Side-chain preferences of a minibinder against an ABC transporter ATP-binding protein

A surface that mixes leucines and aromatic rings with charged side chains and exposed backbone sets a binder two tasks: cover the nonpolar groups, and give partners to the polar groups that lose their water. This site, on an ABC transporter ATP-binding protein from Lactobacillaceae, is such a surface. The structures and outcomes described here reflect how a predictive model sees the interface, and none comes from an experiment.

Target sequence: MLIKEITLPRNLLQVSQATLPDQQITVLLGPNGSGKSTLLAYLATHLPECAYLPQQNQSYDALSVDDLLTLGQQRATSPLTIDIVTELELAPLLAKQVNQLSGGQQQRVWIAFILLQNAPVILLDEPLNGLDLRYQQRLLQLLPQLKTTILMVVHDLNYAYRVADWIWLVSAATLNEGQPSNIMTTTDLTATFATPVSLHQTVDGAVAFWI

Starting design, a helical minibinder of 71 residues: SVQEAYRKILRFLERGEREALVEFAGEVSEELGRRAEEAYERAKRRGPSSNAQWYNELEALALAKQIEQEQ

In silico complex, binder last:
């Protein structure tokens, strides 16, 4: 889809247009304070039919995990074909209250709540935060199978390069977009994050970023 | 019941009825009145959108269960 005339408050970003490719994963990259969370919140109010995971969620004392996931599932216009409860190992948590969970367990539950809605567009603000590496790896494999339009903020350049079909790179109140190989260059990443970033290729052609 | 409280709270949030919501929860306790006001303010900040509807239902269910637990 084409998104026109993005204007964030406080002059954080002004873009005449940006492409959010349908049924593909776009990763939003940029330094802290560049307006990434503000951009996702802006899109959550301007895009039709989206599900939005903010960076921080409100704690609810009375909600069980099953309550939350049931609400998410009831919002779906068509059911997910992927068993997210099994993939994120949520069965042992279903009867527990969300406020009784560790931060990492809560993050798995919130991700499941959002994905179960099966919305045409999914906006994820730092979904990997607090998440054990094994669940980060499971999401890396799971998200492409959803065949839904995803925009997500991640900080790990290696994760971003592996999961993304498309990149939005925010720097200096501008947005540059394109395929990961064209946008995630050592020059642009070094300039964007104000620190040396090097890129290495393995014998198999896999890409790794350092620092 | 939780379902009756849920429907009332959800209607208050959707219609922008702040005082009615706070009074409804506040009859149970002052703390629930405050939590209801905070839920209303979050709903107002989210504004009208398809994404906001999902969170308004979540807010309503959470408050309804808290109200029933404190009776």
């Amino acid at each position: 889809m084409l998104i026109k005339e993005i204007t964030l408050p406080r002059n954080l970003l002004q873009v005449s247009q940006a492409t959010l490719p349908d049924q593909q994963i776009t990763v939003l990259l940029g330094p802290n304070g560049s307006g990434k969370s503000t951009l996702l919140a802006y899109l959550a109010t301007h895009l039709p039919e989206c599900a939005y995971l903010p960076q921080q969620n409100q704690s609810y004392d009375a909600l069980s995990v099953d309550d939350l996931l049931t609400l998410g599932q009831q919002r779906a216009t068509s059911p997910l074909t992927i068993d997210i409860v099994t993939e994120l190992e949520l069965a042992p948590l279903l009867a527990k209250q969300v406020n009784q969970l560790s931060g990492g367990q809560q993050q798995r539950v919130w991700i499941a709540f959002i994905l179960l809605q099966n919305a045409p567009v999914i906006l994820l603000d730092e979904p990997l935060n607090g998440l054990d590496l094994r669940y980060q790896q499971r999401l890396l494999q799971l998200l492409p199978q959803l065949k839904t339009t995803i925009l997500m903020v991640v900080h790990d350049l290696n994760y971003a390069y592996r999961v993304a079909d498309w990149i939005w790179l925010v720097s200096a109140a501008t947005l540059n977009e394109g395929q990961p190989s064209n946008i995630m260059t050592t020059t642009d990443l070094t300039a964007t994050f104000a620190t040396p970033v090097s890129l290495h290729q393995t014998v198999d052609g896999a890409v790794a970023f350092w620092i | 019941s939780v379902q009756e409280a849920y429907r009332k709270i959800l209607r208050f949030l959707e219609r922008g009825e702040r005082e009615a919501l706070v009074e409804f929860a506040g009859e149970v306790s002052e703390e629930l009145g405050r939590r209801a006001e905070e839920a209303y303010e979050r709903a107002k900040r989210r504004g009208p959108s398809s994404n906001a509807q999902w969170y308004n239902e979540l807010e309503a269910l959470a408050l309804a269960k808290q109200i029933e637990q404190e009776q």

Each mutant is made from and compared with the reference, meaning the best design so far. Target residues are marked as such, and all others belong to the binder.

W54→D/Q69→L, both in helix 4, is predicted to be tolerated. W54 lies against target R75 and Q117, and aspartate keeps both partners, through a salt bridge and a hydrogen bond respectively. L69 nearly loses the contact Q69 has with target A62, while Q53 settles against target R75. Polar bonds may make up for the missing ring. The starting design remains the reference.

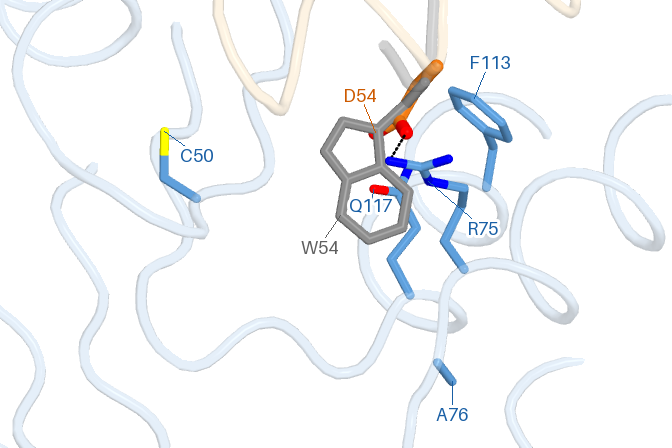
W54→D near target R75, F113 and Q117, with the old side chain in gray, the new one in orange and target residues in blue. Here and below, any dashes link polar atoms that lie close in one sampled model; the description keeps to bonds found in a majority of the models.

With N51→V/K65→N, also in helix 4, the modelled interaction is essentially unchanged. Valine cannot make the hydrogen bond from N51 to the backbone of target Y52, but still touches target C50 and Y52 and adds target A44. N65 replaces a salt bridge to target D67 with hydrogen bonds to that residue and the backbone of target A62. Neither change is kept.

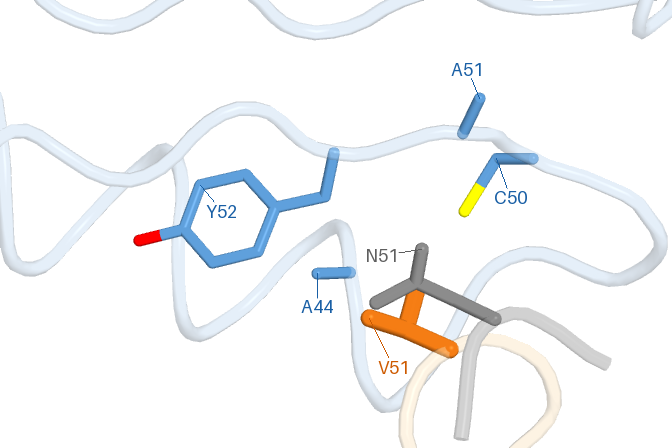
N51→V beside target A44, C50 and Y52.

W54→E alone is predicted to bind about as tightly as the reference, which stays. Glutamate forms a salt bridge with target R75, hydrogen bonds to target Q117 and touches target F113. The large indole therefore seems dispensable, although an acid in its place brings no net gain, perhaps because removing water from a charge is costly.

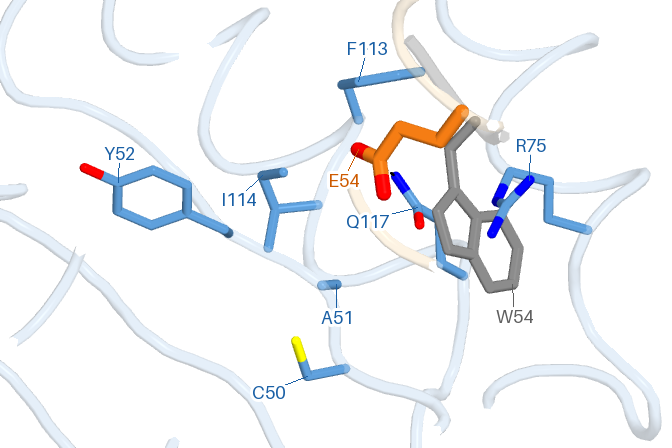
W54→E among target R75, F113 and Q117.

Q53→E/K65→H is predicted to destabilize the complex. In the reference, Q53 in helix 4 only grazes target R75, whereas K65 rests against target A62 and pairs with target D67. The mutant cannot be placed reliably, so its contacts are unknown. Histidine, short and mostly neutral, may be a poor partner for the aspartate, but E53 could also contribute.

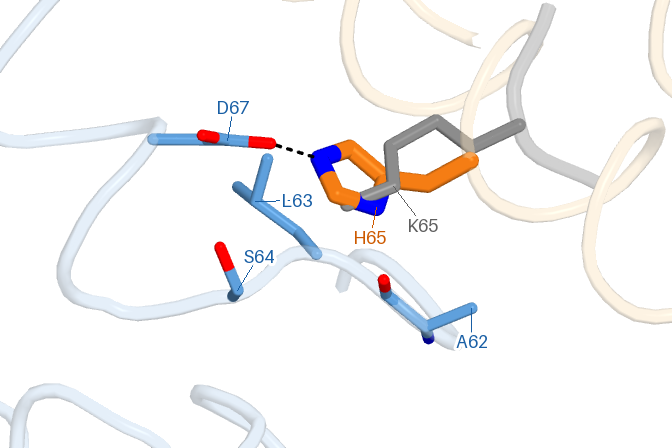
K65→H with target A62, L63, S64 and D67.

The helix 3 pair R35→K/A39→I leaves predicted binding about the same and is not carried forward. Lysine preserves the salt bridge from R35 to target D61, suggesting that either positive group serves. Position 39 has no lasting contact with the target as alanine or isoleucine. Elsewhere, binder A62 loses touch with target L63.

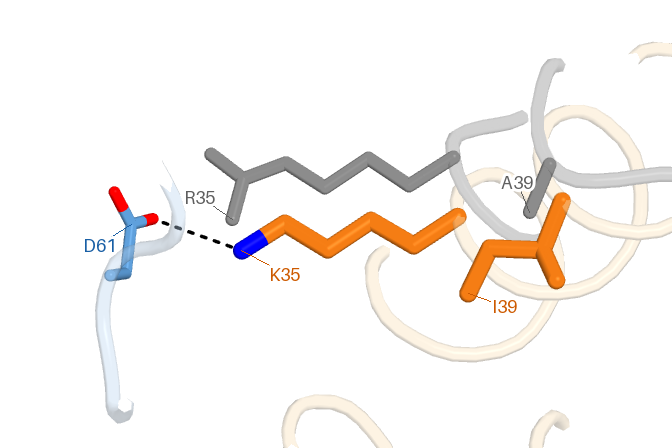
R35→K/A39→I shown with target D61.

With A62→S in helix 4, the modelled interaction gets stronger. Serine retains alanine's contacts with target Y60 and L63 and adds a hydrogen bond to the backbone of target D61, although L58 slips away from target L63. The likely benefit is a hydroxyl that satisfies a backbone group while taking up little extra room. This mutant becomes the reference.

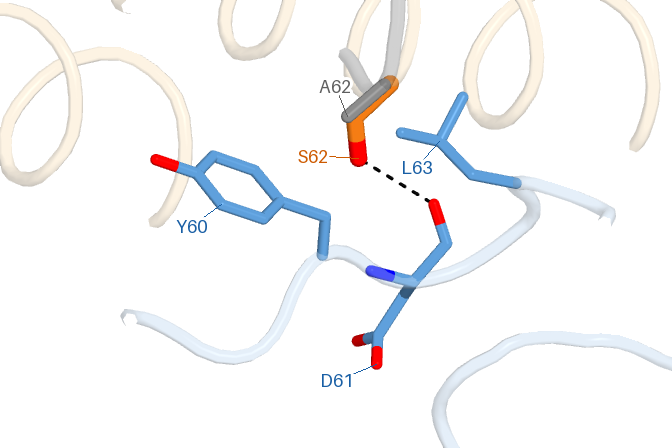
A62→S next to target Y60, D61 and L63.

E59→R/K65→F is predicted to bind far more weakly. In the reference, E59 in helix 4 leans on target Y60 and K65 pairs with target D67. No dependable arrangement emerges for the mutant. One change reverses a charge and the other rules out a salt bridge, so either or both could be responsible.

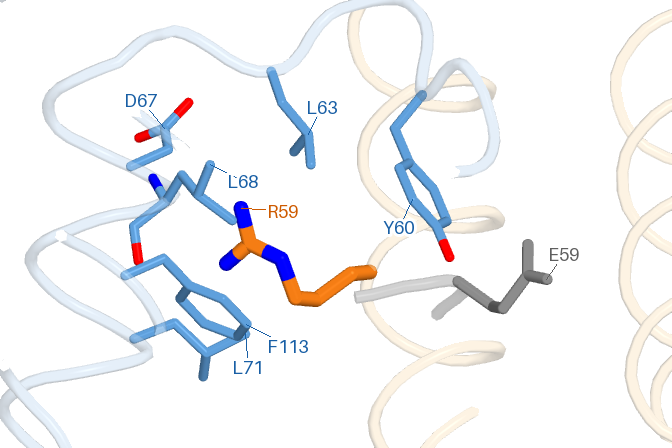
E59→R laid onto the earlier design's pose, with target Y60, L63, L68 and F113.

W54→T/Y55→Q is predicted to stabilize the complex. In the reference, W54 spreads over target C50, A51, R75, Q117 and A119; the smaller threonine hydrogen bonds to target R75 and touches target F113. Its helix 4 neighbor switches partners, from the backbone of target Y52 as tyrosine to target Y60 as glutamine.

Hydrogen bonds also appear from R46 and E59 to target Q58, and from S50 to target R75. Meanwhile R35 loses its salt bridge, and S50 and N51 lose their bonds to the backbone of target P48 and Y52 respectively. Removing two bulky rings may let the helix settle differently, though neither change can be credited alone. Both enter the reference.

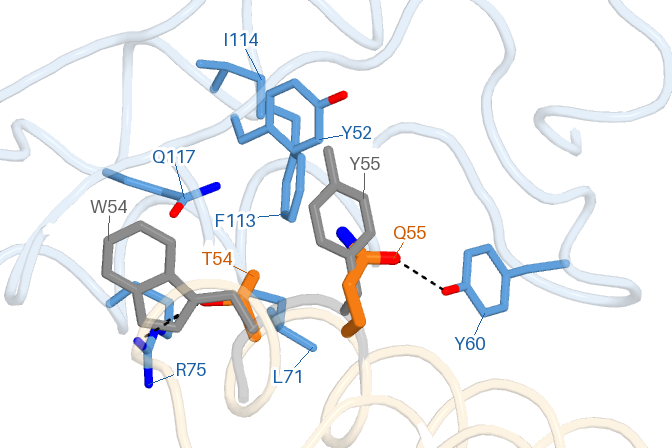
W54→T/Y55→Q facing target Y52, Y60, R75 and F113.

N51→T/Q66→N is predicted to be tolerated, with no gain. N51 touches target Y52, while threonine also reaches target C50 and hydrogen bonds to the backbone of target A44. Further along helix 4, N66 turns a simple contact with target D61 into a hydrogen bond, and R35 regains its salt bridge. These added contacts do not explain the flat result, and the reference stands.

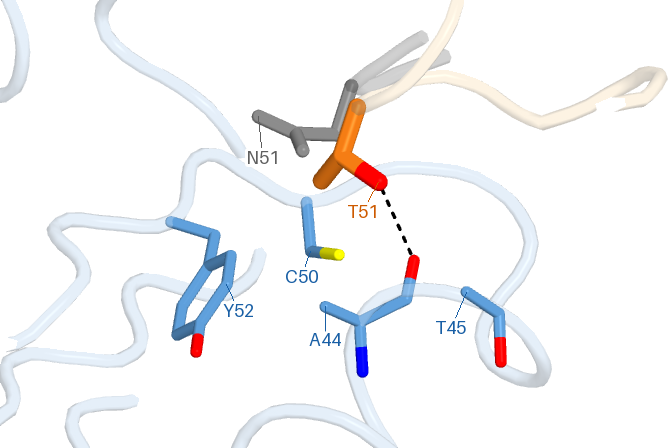
N51→T alongside target A44, T45, C50 and Y52.

The mutant N51→Y/T54→A is predicted to bind more tightly. Tyrosine lies against target Y52, as asparagine does. Alanine stays in contact with target R75 but gives up threonine's hydrogen bond to it and the contact with target F113. The contacts alone do not account for the gain; a broader aromatic surface at 51 or alanine's preference for helices might. Both changes are carried forward.

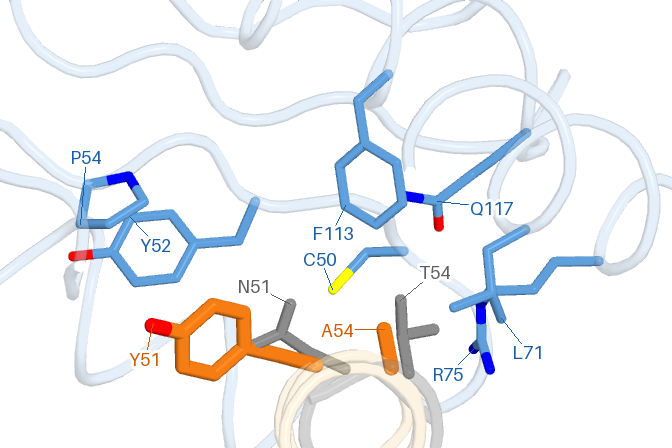
N51→Y/T54→A with target Y52, P54, R75 and F113.

With E59→K, the modelled interaction gets weaker. Both side chains lie along target Y60, but only glutamate hydrogen bonds to target Q58. Because this change comes alone, it suggests that the carboxylate matters, probably as a hydrogen bond acceptor, a role that lysine's ammonium group cannot fill.

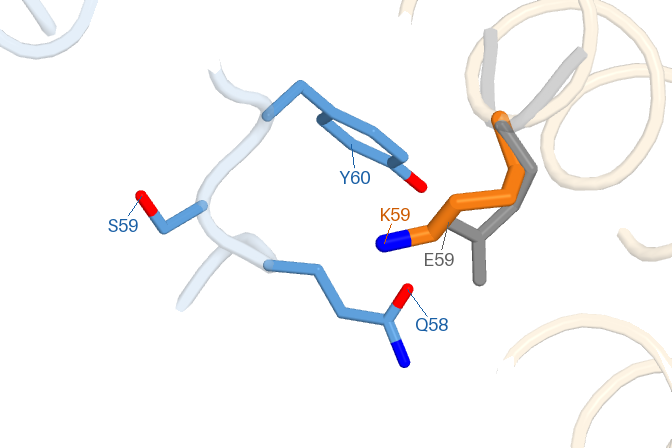
E59→K near target Q58, S59 and Y60.

R42→K/Q53→H makes no appreciable difference to predicted binding, so the reference is retained. R42 in helix 3 rests on target Q58, which lysine scarcely reaches. Position 53 only brushes target R75 with either side chain. Both contacts appear to be peripheral.

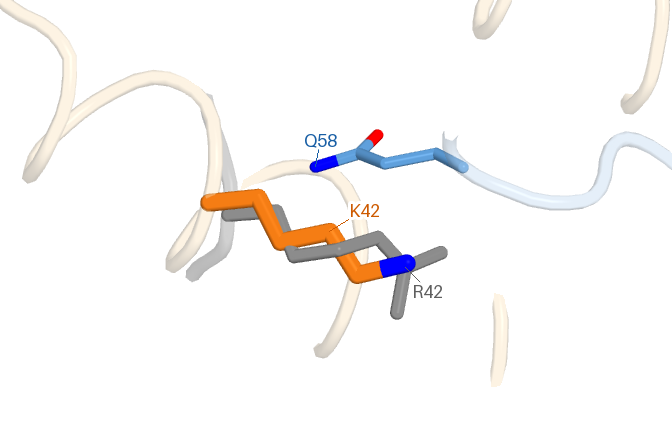
R42→K beside target Q58.

Y6→I/K65→H is predicted to be severely damaging. Y6 in helix 1 has a marginal contact with target L71 that isoleucine lacks. H65 remains against target A62 and D67, but loses lysine's backbone hydrogen bond to the former and makes a hydrogen bond in place of the salt bridge to the latter. S62 also parts from target L63. The losses at 65 are a plausible cause, although replacing Y6 could disturb the binder's own fold.

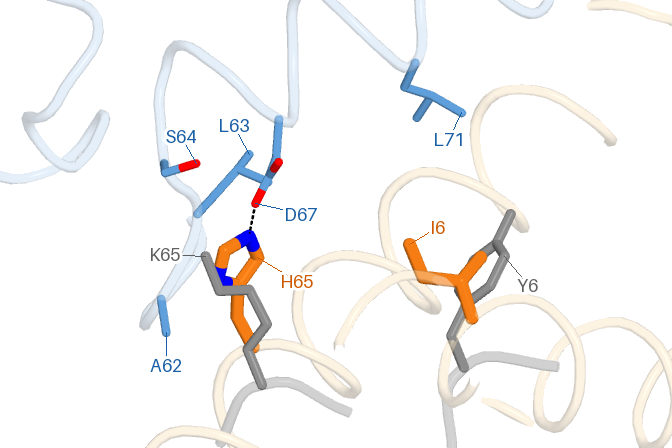
Y6→I/K65→H with target A62, D67 and L71.

A54→E/L58→K is predicted to destabilize the complex greatly. In the reference, A54 touches target R75, while L58, midway along helix 4, sits in a hydrophobic pocket of target Y60, L63, L68, L71, W110 and F113. The mutant's position on the target is uncertain, but burying a lysine charge among those side chains would probably be expensive.

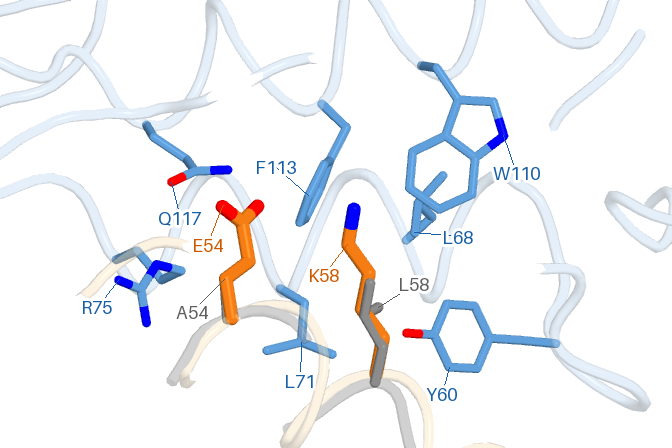
A54→E/L58→K laid onto the earlier design's pose, among target Y60, L68, L71, R75, W110 and F113.

A54→E by itself leaves the modelled interaction about as strong as before, and is not kept. Glutamate still touches target R75, reaches target F113 and hydrogen bonds to target Q117. In exchange, R46 loses its bond to target Q58, and L61 its contact with target L71. This points to L58→K as the main source of damage in the preceding mutant.

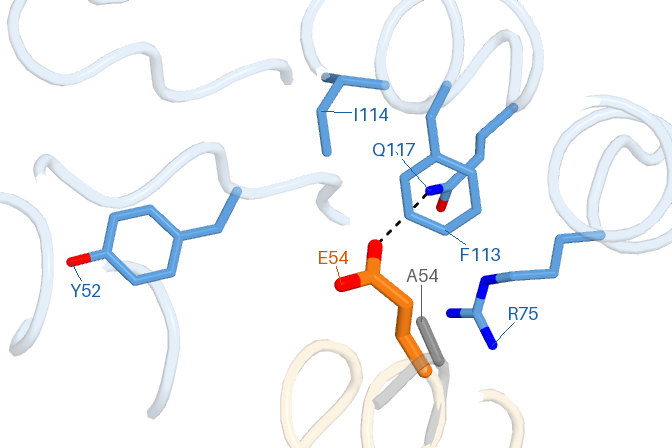
A54→E near target R75, F113 and Q117.

With E57→W/E59→M, the modelled interaction gets much weaker. E57 in helix 4 lies against target L71 and forms a salt bridge with target R75, while E59 bonds to target Q58. The mutant yields no trustworthy binding geometry. Losing the carboxylate at 59 fits the result for E59→K, and tryptophan may also be too bulky at 57.

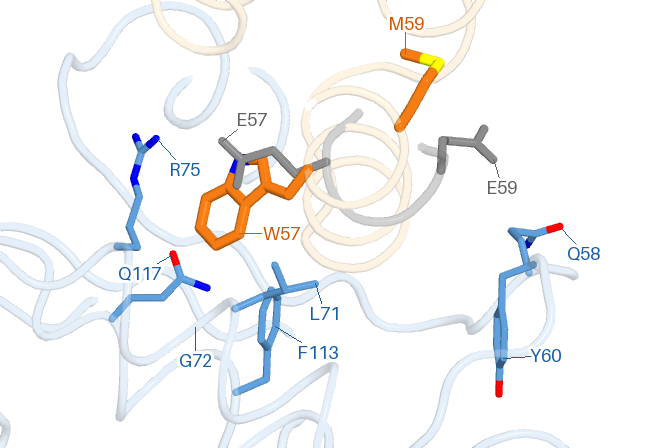
E57→W/E59→M with target Q58, Y60, L71 and R75.

R35→K/E57→M is predicted to be advantageous. K35 forms a salt bridge with target D61, which R35 hardly reaches in the reference. Methionine gives up the salt bridge to target R75 and instead lies against both that arginine and target L71, where a flexible nonpolar chain may be cheaper to bury. The earlier neutral mutant containing R35→K hints that M57 matters, but its background differs, so the credit stays shared. Both changes join the reference.

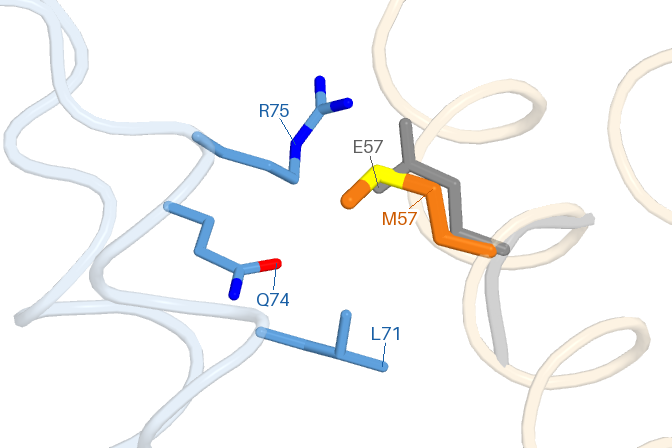
E57→M against target L71, Q74 and R75.

R42→E/L61→V is predicted to bind much more weakly. The binder adopts a different pose, and E42 loses the contact R42 makes with target Q58. L61 in helix 4 covers target L63, D67 and L71, whereas valine only skims target L71 and Q74. The shorter, branched side chain may leave this patch underfilled, but the charge reversal at 42 could also drive the shift.

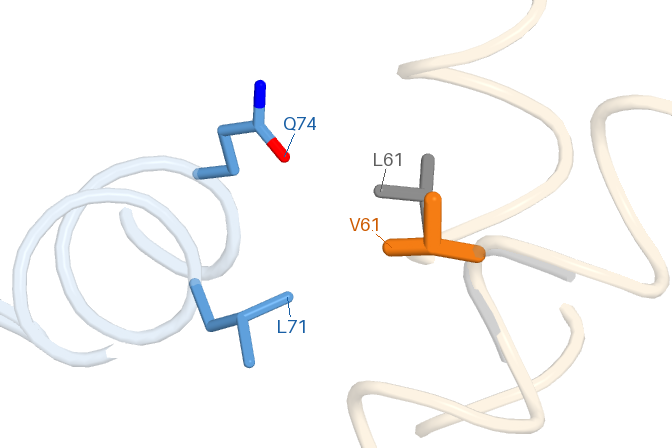
L61→V near target L71 and Q74, with the old binder laid onto the new pose.

The best design overall carries R35→K/N51→Y/W54→A/Y55→Q/E57→M/A62→S. It is predicted to bind far more tightly than the starting design, and its interface is modelled with confidence.

Final sequence: SVQEAYRKILRFLERGEREALVEFAGEVSEELGRKAEEAYERAKRRGPSSYAQAQNMLEALSLAKQIEQEQ

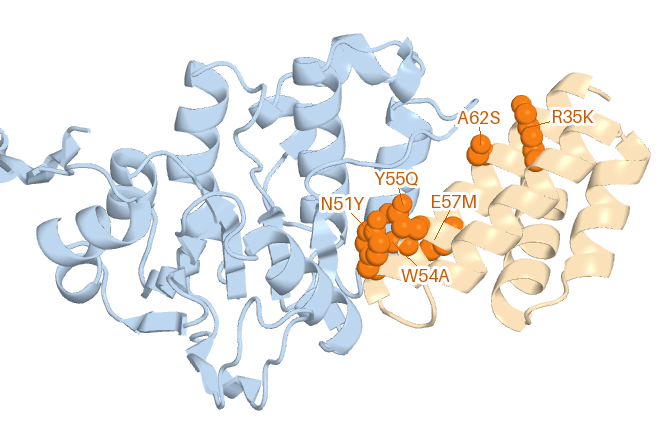
The whole final complex, with the target in pale blue, the binder in pale orange and side chains that differ from the start as orange spheres.

The predictions favor a helix with a nonpolar center and polar flanks. L58 fills the pocket around target W110 and F113, with L61 and M57 covering target L71 beside it. Around them, the small hydroxyl of S62 bonds to the backbone of target D61, E59 to target Q58 and Q55 to target Y60, while K65 pairs with target D67. S50 and A54 meet target R75, and Y51 lies against target Y52 and P54. From helix 3, K35 pairs with target D61, and R42 and R46 reach target Q58.

Positions 51 and 54 accept varied side chains, and extra polar contacts there do not necessarily improve predicted binding. The clearest thing to avoid is a positive charge at 58 or 59. On the less direct evidence of paired changes, the predictions also disfavor histidine or phenylalanine at 65, where asparagine is tolerated, tryptophan at 57 together with methionine at 59, and a shortened side chain at 61 together with an acid at 42.